Shaping a minibinder for a (2Fe-2S) ferredoxin domain

The target, from a Spirochaetales (2Fe-2S) ferredoxin domain-containing protein: MVNVSVCLGSSCHVRGAKDIVAMLQKAIADNGLENDVELSGSICLGKCSSGGVNMKVNDEIVTGITRESFPQFFTEKILRQAKQ

The starting binder, 93 residues long: GPNGILSPEEEREGLRILYEALGLDPSKATIENAARNAEEYYERFKKVVEKVEDPEKRRILREYLFVFPVARHLGFSSRALAKILVQAALVLQ

A model of the two together, with the target as the first chain:
Amino acid sequence: MVNVSVCLGSSCHVRGAKDIVAMLQKAIADNGLENDVELSGSICLGKCSSGGVNMKVNDEIVTGITRESFPQFFTEKILRQAKQ
Amino acid sequence: GPNGILSPEEEREGLRILYEALGLDPSKATIENAARNAEEYYERFKKVVEKVEDPEKRRILREYLFVFPVARHLGFSSRALAKILVQAALVLQ
Repeated sequence: MVNVSVCLGSSCHVRGAKDIVAMLQKAIADNGLENDVELSGSICLGKCSSGGVNMKVNDEIVTGITRESFPQFFTEKILRQAKQ
Repeated sequence: GPNGILSPEEEREGLRILYEALGLDPSKATIENAARNAEEYYERFKKVVEKVEDPEKRRILREYLFVFPVARHLGFSSRALAKILVQAALVLQ
């Protein structure tokens, strides 16, 4: 099980968390990972200046995710772990 | 932890705290029950947060109260919505 938590706090909300969540949901479905990835919402502490959306994947904090960086992030941090 | 990924121990403890805070029987505190009642528990939890005296805890709790309806709007599962309340309950401690 890969646990993915997306910061939905007031600061990350205005930086486009909605779009990143939509991309996550689509990528999970497209790769058949609904039973391998658990998506949740949270607040982030102290990372509001990154210019993107903050997340946590299992024990790893991941900051500054954008539409442009999302495909590489998903492949490297979620897909590879889900296939282990 | 308040970072959004709950260990099994944190989930059990947060559920207990949540149920106690809402005046519910903690022996019935499961994530499945909380998921089934997530909207009701959210509305009641808002009243709990208004009584919190510690300004730092109140500030953090209000962020969770913002996150819940945002996650609901984005189509997060009832289980994920319940886990937001469980995370918030751990802050009450």

The site runs from the target's Leu8–His13 stretch and the helix bearing Lys18 and Val21 across to Glu38–Leu45 and Lys56. The binder meets it with its N-terminal loop, helices 3 and 4, and the loop between those helices. All structures and binding outcomes here are computed, not measured. Each trial makes replacements in the baseline, the best design so far, which changes only when predicted binding improves.

Consider Tyr64→Phe, Phe76→His and Ala80→Trp together. Do they raise, lower or preserve predicted binding? They lower it sharply. Originally, Tyr64 touches target Ile43, Phe76 lies against target Leu8, Val21, Leu39 and Ser40, and Ala80 grazes the last two. The variant cannot be placed reliably, and no single replacement can be blamed.

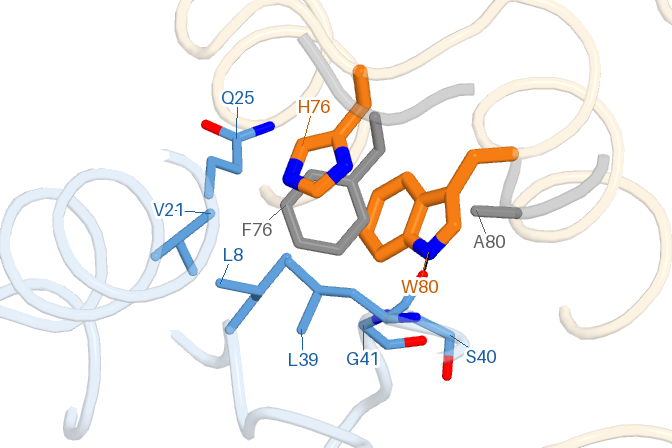
Phe76→His and Ala80→Trp near target Leu8, Val21, Leu39 and Ser40, with old side chains gray, new ones orange and target residues blue. The close-ups each come from a single predicted structure, whose polar contacts are dashed; the text counts only contacts that most of the models share.

Does Arg79→Asn compromise predicted binding? No, it roughly matches the baseline. This helix 4 position gives up its salt bridge to target Glu38, perhaps affordably because the binder's Lys83 also pairs with that glutamate.

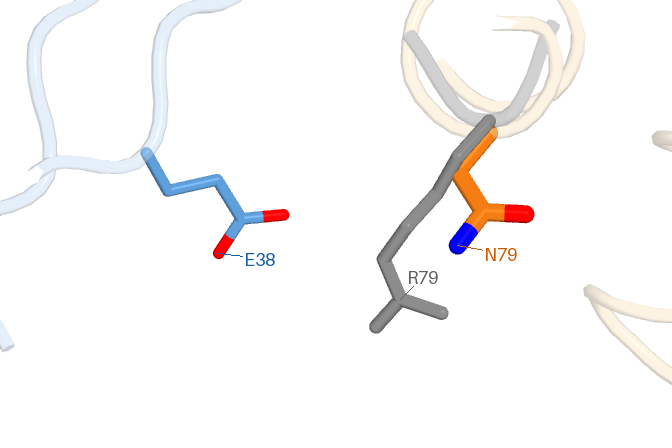
Arg79→Asn beside target Glu38.

Would the Tyr64→Glu variant be expected to bind less well? Yes, less well. This helix 3 position still touches target Ile43, but a carboxylate is probably a poorer partner than a ring for that nonpolar side chain. Hydrogen bonds from the binder's Glu63 to target Ser10's side chain and from its Gln87 to target Gly41 also disappear.

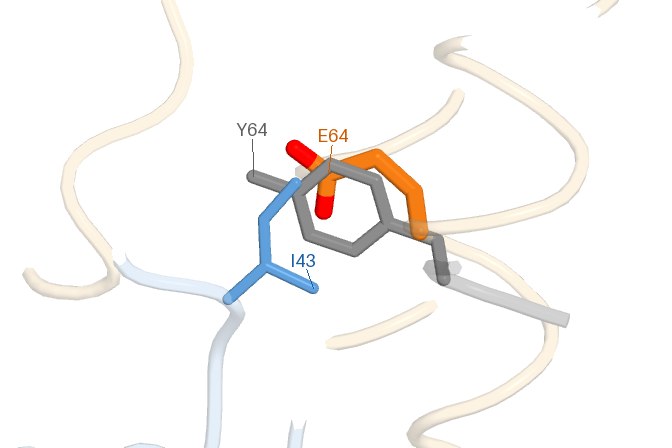
Tyr64→Glu beside target Ile43.

Does a variant with Asn3→His, Glu63→Gln and Tyr64→Ile retain less predicted affinity? Yes, it retains less. In the N-terminal loop, His3 turns glancing contacts into backbone hydrogen bonds with target Ser5 and Ser42. However, Gln63 loses the hydrogen bonds to target Ser10, and Ile64 only brushes target Ile43. The helix 3 losses may outweigh the loop's gains.

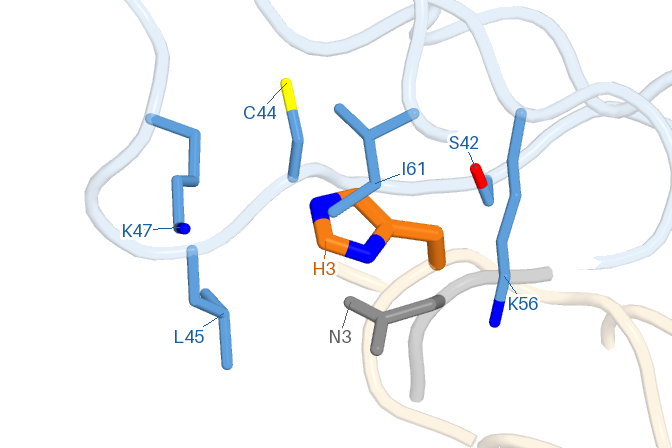
Asn3→His near target Ser42, Lys56 and Ile61.

Would Leu74→Gln leave the binder binding any differently? Yes, more strongly by prediction, and it enters the baseline. This helix 3 position lets go of target Leu8 but keeps its contacts with target Lys18, Val21 and Gln25, and adds a hydrogen bond to Lys18's backbone. Glutamine seems to fit because its carbon stem can rest on the target helix while its amide finds a polar partner.

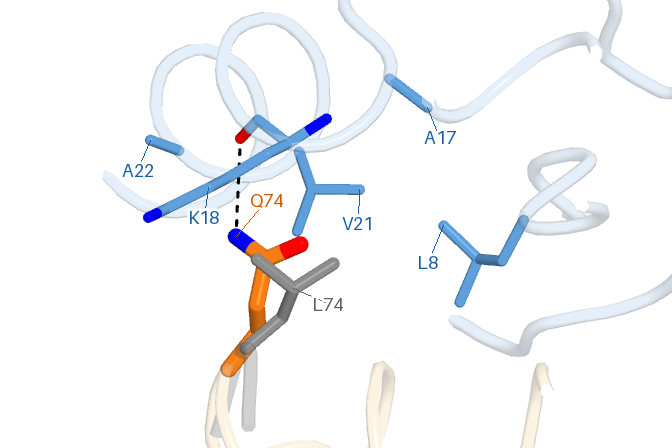
Leu74→Gln near target Leu8, Lys18 and Val21.

What's the verdict on Asn3→Ile, Glu63→Leu and Gln74→Tyr? Unfavourable, with much weaker predicted binding. Ile3 trades backbone hydrogen bonds with target Ser5 and Ser42 for contact with target Ile43, and Leu63 cannot hydrogen-bond to target Ser10. Tyr74 reaches target Leu8 and His13 but drops the bond to Lys18. Their combined polar losses plausibly explain the fall.

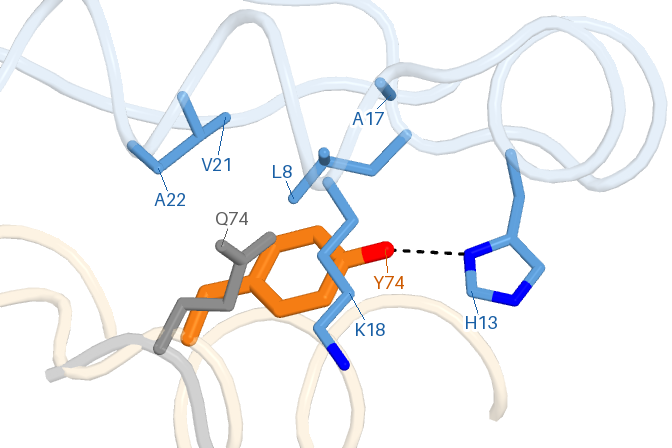
Gln74→Tyr near target Leu8, His13, Lys18 and Val21.

Consider Ile5→Asn. Does it raise, lower or preserve predicted binding? It raises it, and joins the baseline. In the N-terminal loop, isoleucine merely rests against target Asn3, Ser5, Lys56 and Asn58. Asparagine hydrogen-bonds to the backbone of target Asn3, Lys56 and Asn58, and the binder's Gly4 gains a backbone bond to Lys56. An amide, both donor and acceptor, appears better matched to these polar strands.

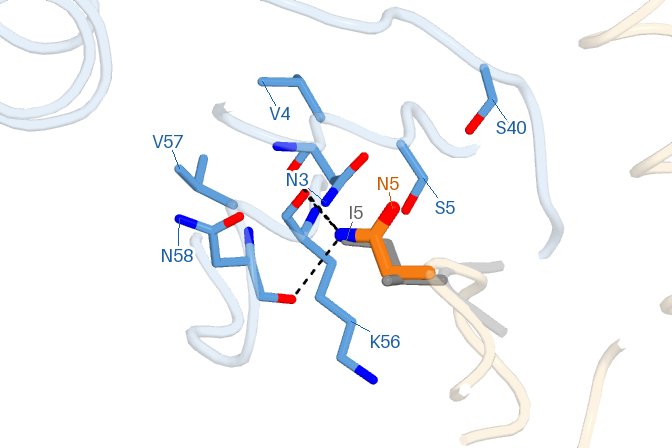
Ile5→Asn among target Asn3, Ser5, Lys56 and Asn58.

Do Asn3→Ser, Asn37→His and His73→Glu compromise predicted binding? No, they about match the baseline, which stays. Ser3 hydrogen-bonds to the backbone of target Ile43, which asparagine only grazed. Position 37 in helix 2 remains off the interface, and Glu73 in helix 3 just reaches target Lys18. The new bonds bring no evident net gain.

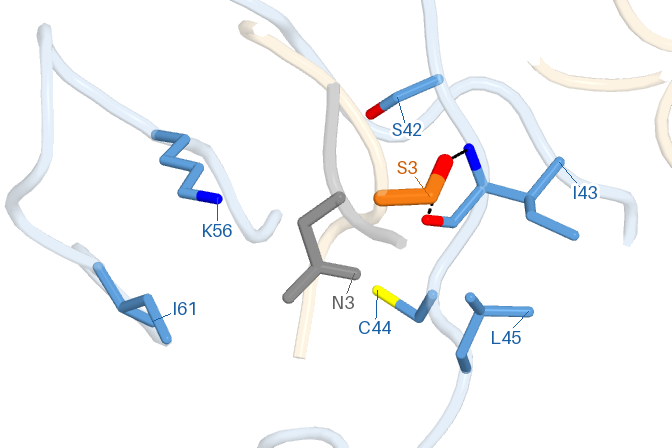
Asn3→Ser near target Ser42, Ile43 and Leu45.

Would the Gly4→Arg variant be expected to bind less well? Yes, less well. Arginine leans on target Lys56 in place of glycine's backbone hydrogen bond, and the binder's Asn5 loses its bonds to target Asn3 and Lys56. The loop may need glycine's compactness or flexibility.

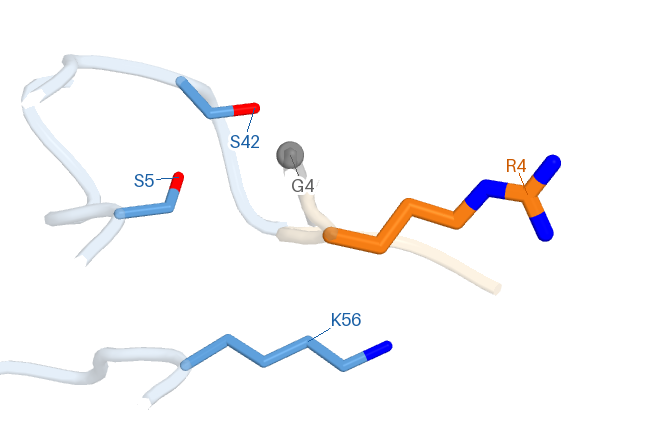
Gly4→Arg near target Ser5, Ser42 and Lys56.

Does the Glu63→Tyr variant retain less predicted affinity? Yes, far less. Glutamate hydrogen-bonds to both the backbone and side chain of target Ser10 while touching Ile43; with tyrosine, no dependable binding arrangement emerges. Together with the glutamine and leucine variants, this suggests that the Ser10 loop favors a carboxylate.

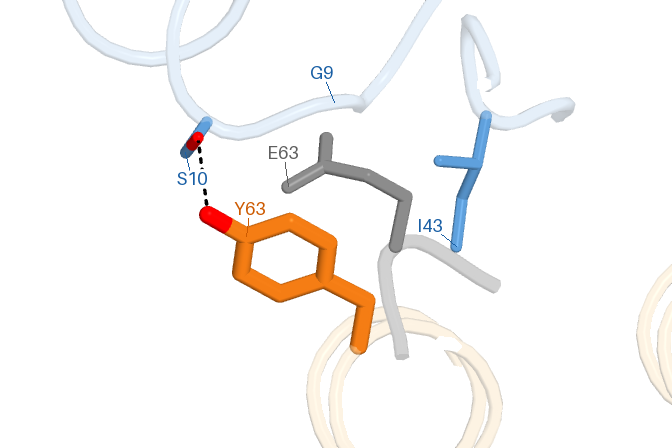
Glu63→Tyr near target Gly9, Ser10 and Ile43.

Would Asn3→Ser alone leave the binder binding any differently? No, the prediction is essentially unchanged, so it is not adopted. Serine again turns a glancing contact into hydrogen bonds with target Ile43's backbone, and it touches target Leu45. The contacts do not explain why this fails to help.

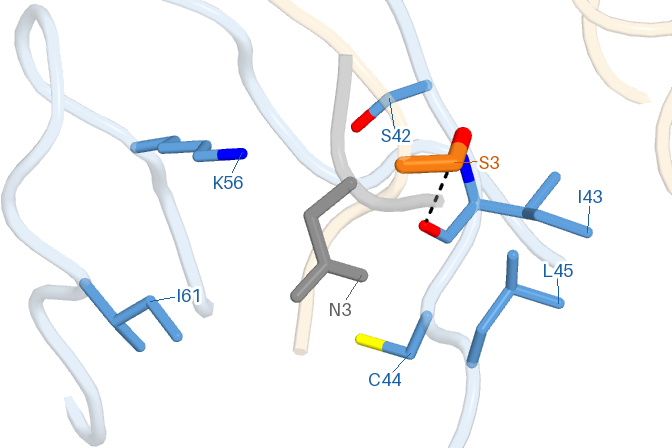
Asn3→Ser beside target Ile43 and Leu45.

What's the verdict on Gly4→Tyr? Unfavourable, with weaker predicted binding. Tyrosine spreads over target Ser5, Cys7, Cys44, Met55 and Lys56, and its backbone bonds to Ser5 instead of Lys56. As with arginine, the binder's Asn5 loses its bonds to target Asn3 and Lys56, so bulk here seems to cost more next door than it earns.

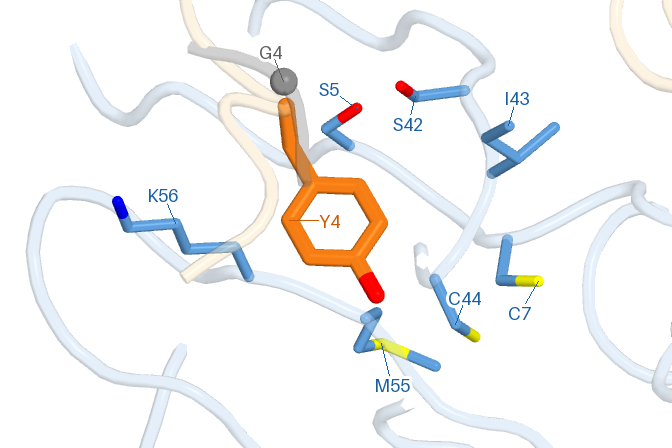
Gly4→Tyr among target Ser5, Cys7, Cys44, Met55 and Lys56.

Consider Phe76→Trp. Does it raise, lower or preserve predicted binding? It lowers it greatly. In the loop between helices 3 and 4, tryptophan keeps phenylalanine's partners and adds target Gly41. Yet the binder's Gly4, Arg79 and Ala80 lose their links to target Lys56, Glu38 and Ser40, respectively. The larger ring may nudge the binder out of position.

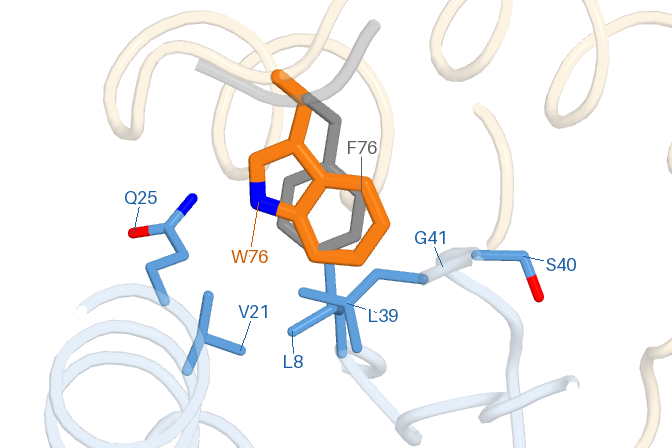
Phe76→Trp against target Leu8, Val21, Leu39, Ser40 and Gly41.

Does Arg79→Asp compromise predicted binding? No, it is about level with the baseline. The salt bridge to target Glu38 goes, and aspartate makes no lasting contact. Since even charge reversal is tolerated, this bridge appears dispensable.

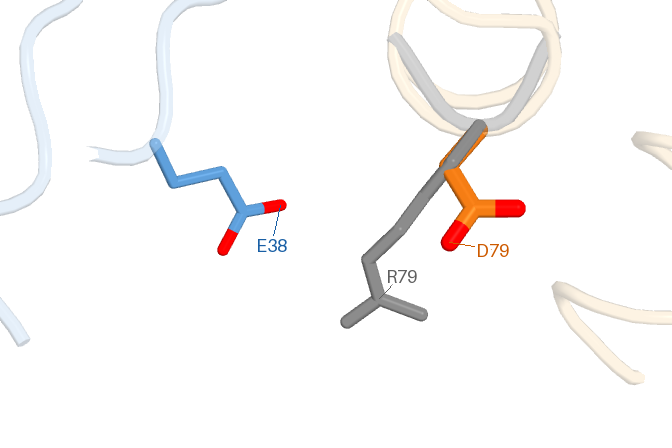
Arg79→Asp beside target Glu38.

Would the Ile60→Leu variant be expected to bind less well? No, about as well. Either side chain reaches from helix 3 to target Leu45, a nonpolar contact that seems indifferent to this change in branching.

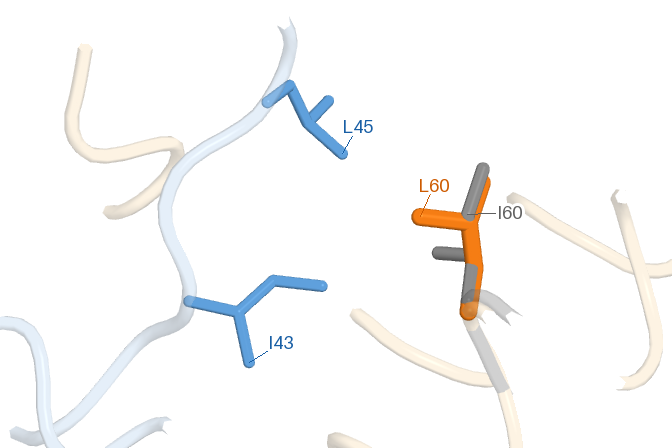
Ile60→Leu near target Ile43 and Leu45.

Does the Phe76→Glu variant retain less predicted affinity? Yes, much less, and its placement becomes uncertain. Swapping a ring for a charge against target Leu8, Val21 and Leu39 probably sacrifices a hydrophobic anchor. With the tryptophan result, this suggests that both size and chemistry matter here.

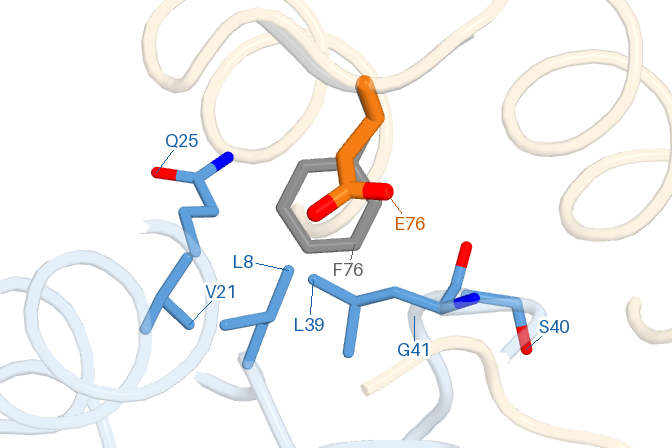
Phe76→Glu, laid onto the earlier design's pose, near target Leu8, Val21 and Leu39.

Would Gly1→Pro, Asn3→Ser and Val67→Ala leave the binder binding any differently? Yes, more strongly by prediction, and all three enter the baseline. Pro1 forms a backbone hydrogen bond with target Leu45 where glycine had no stable contact, Ser3 bonds to target Ile43, and Ala67 in helix 3 keeps valine's contact with target Leu8. The binder's Asn5 also gains a bond to target Ser5. Serine alone was neutral, so the gain presumably involves Pro1, Ala67 or the combination.

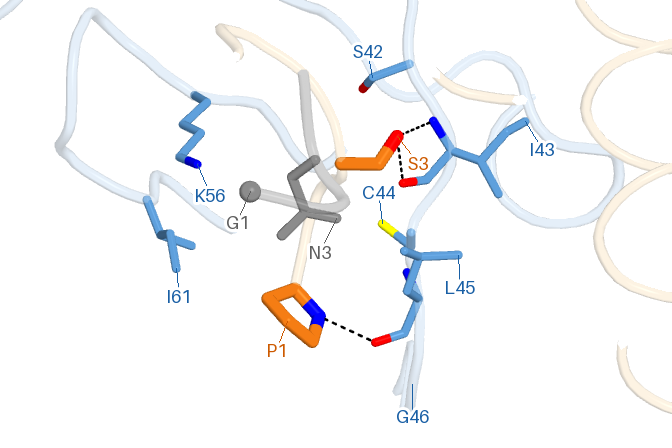
Asn3→Ser and Gly1→Pro along target Ile43, Cys44 and Leu45.

What's the verdict on Pro2→Ala? Unfavourable, as predicted binding weakens. Proline rests on target Met55 and Ile61, whereas alanine moves to target Leu45. The binder's Ser3 switches its hydrogen bonding from target Ile43 to Lys56, and Gly4 loses its own bond to Lys56. Proline's rigid ring likely helps hold the loop in place.

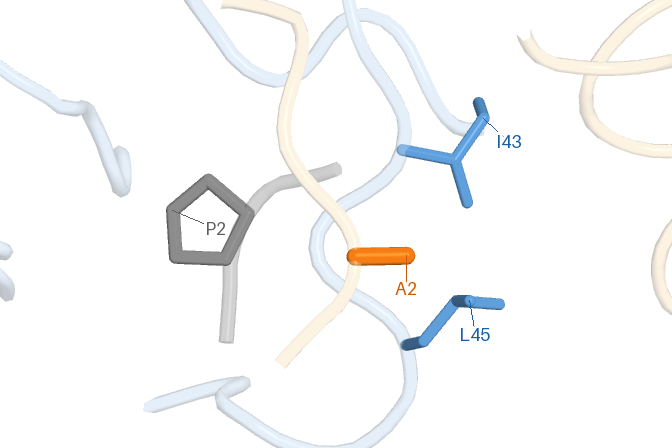
Pro2→Ala near target Ile43 and Leu45, with the old binder laid onto the new pose.

Consider Gly4→Ser, Phe66→His and Gln74→Leu. Do they raise, lower or preserve predicted binding? They lower it steeply. Ser4 loses the backbone bond to target Lys56, and Leu74 the bond to target Lys18. In helix 3, His66 touches only target Ser10, where phenylalanine also covered Gly9 and His13. Earlier trials cast suspicion on positions 4 and 74, but the blame cannot be apportioned.

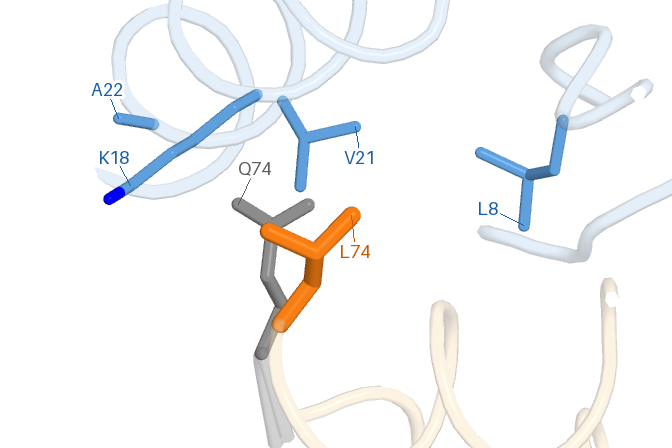
Gln74→Leu near target Leu8, Lys18 and Val21.

The best design carries Gly1→Pro, Asn3→Ser, Ile5→Asn, Val67→Ala and Leu74→Gln. It is predicted to bind far better than the start, with a confidently modelled interface.

Its sequence is: PPSGNLSPEEEREGLRILYEALGLDPSKATIENAARNAEEYYERFKKVVEKVEDPEKRRILREYLFAFPVARHQGFSSRALAKILVQAALVLQ

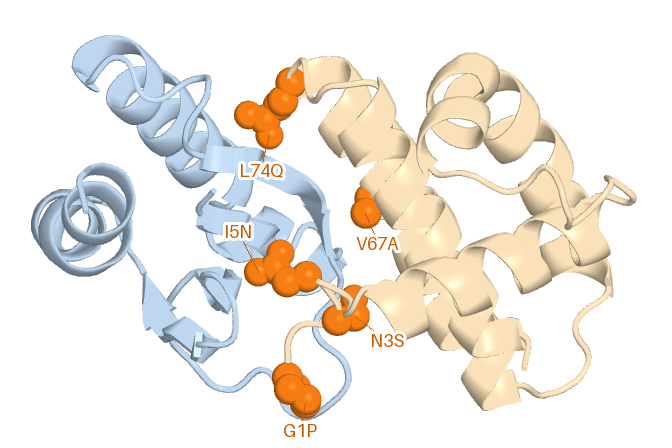
The whole final complex, with the target pale blue, the binder pale orange and side chains that differ from the start as orange spheres.

The predictions favor a binder with phenylalanine at 76 against target Leu8, Val21 and Leu39, glutamate at 63 for target Ser10, and tyrosine at 64 against target Ile43. They favor amides where target backbone is within reach: glutamine at 74 for Lys18, and asparagine at 5 for Asn3, Lys56 and Asn58. The N-terminal loop does best with proline at 2 and glycine at 4. Pro1, Ser3 and Ala67 are supported only as a group, and Phe66 was never tested alone. Position 79 tolerates losing its salt bridge, and 60 accepts leucine or isoleucine. The changes to avoid are bulk at 4, a larger ring or negative charge at 76, negative charge at 64, and loss of the carboxylate at 63, even when a replacement offers more contacts of its own.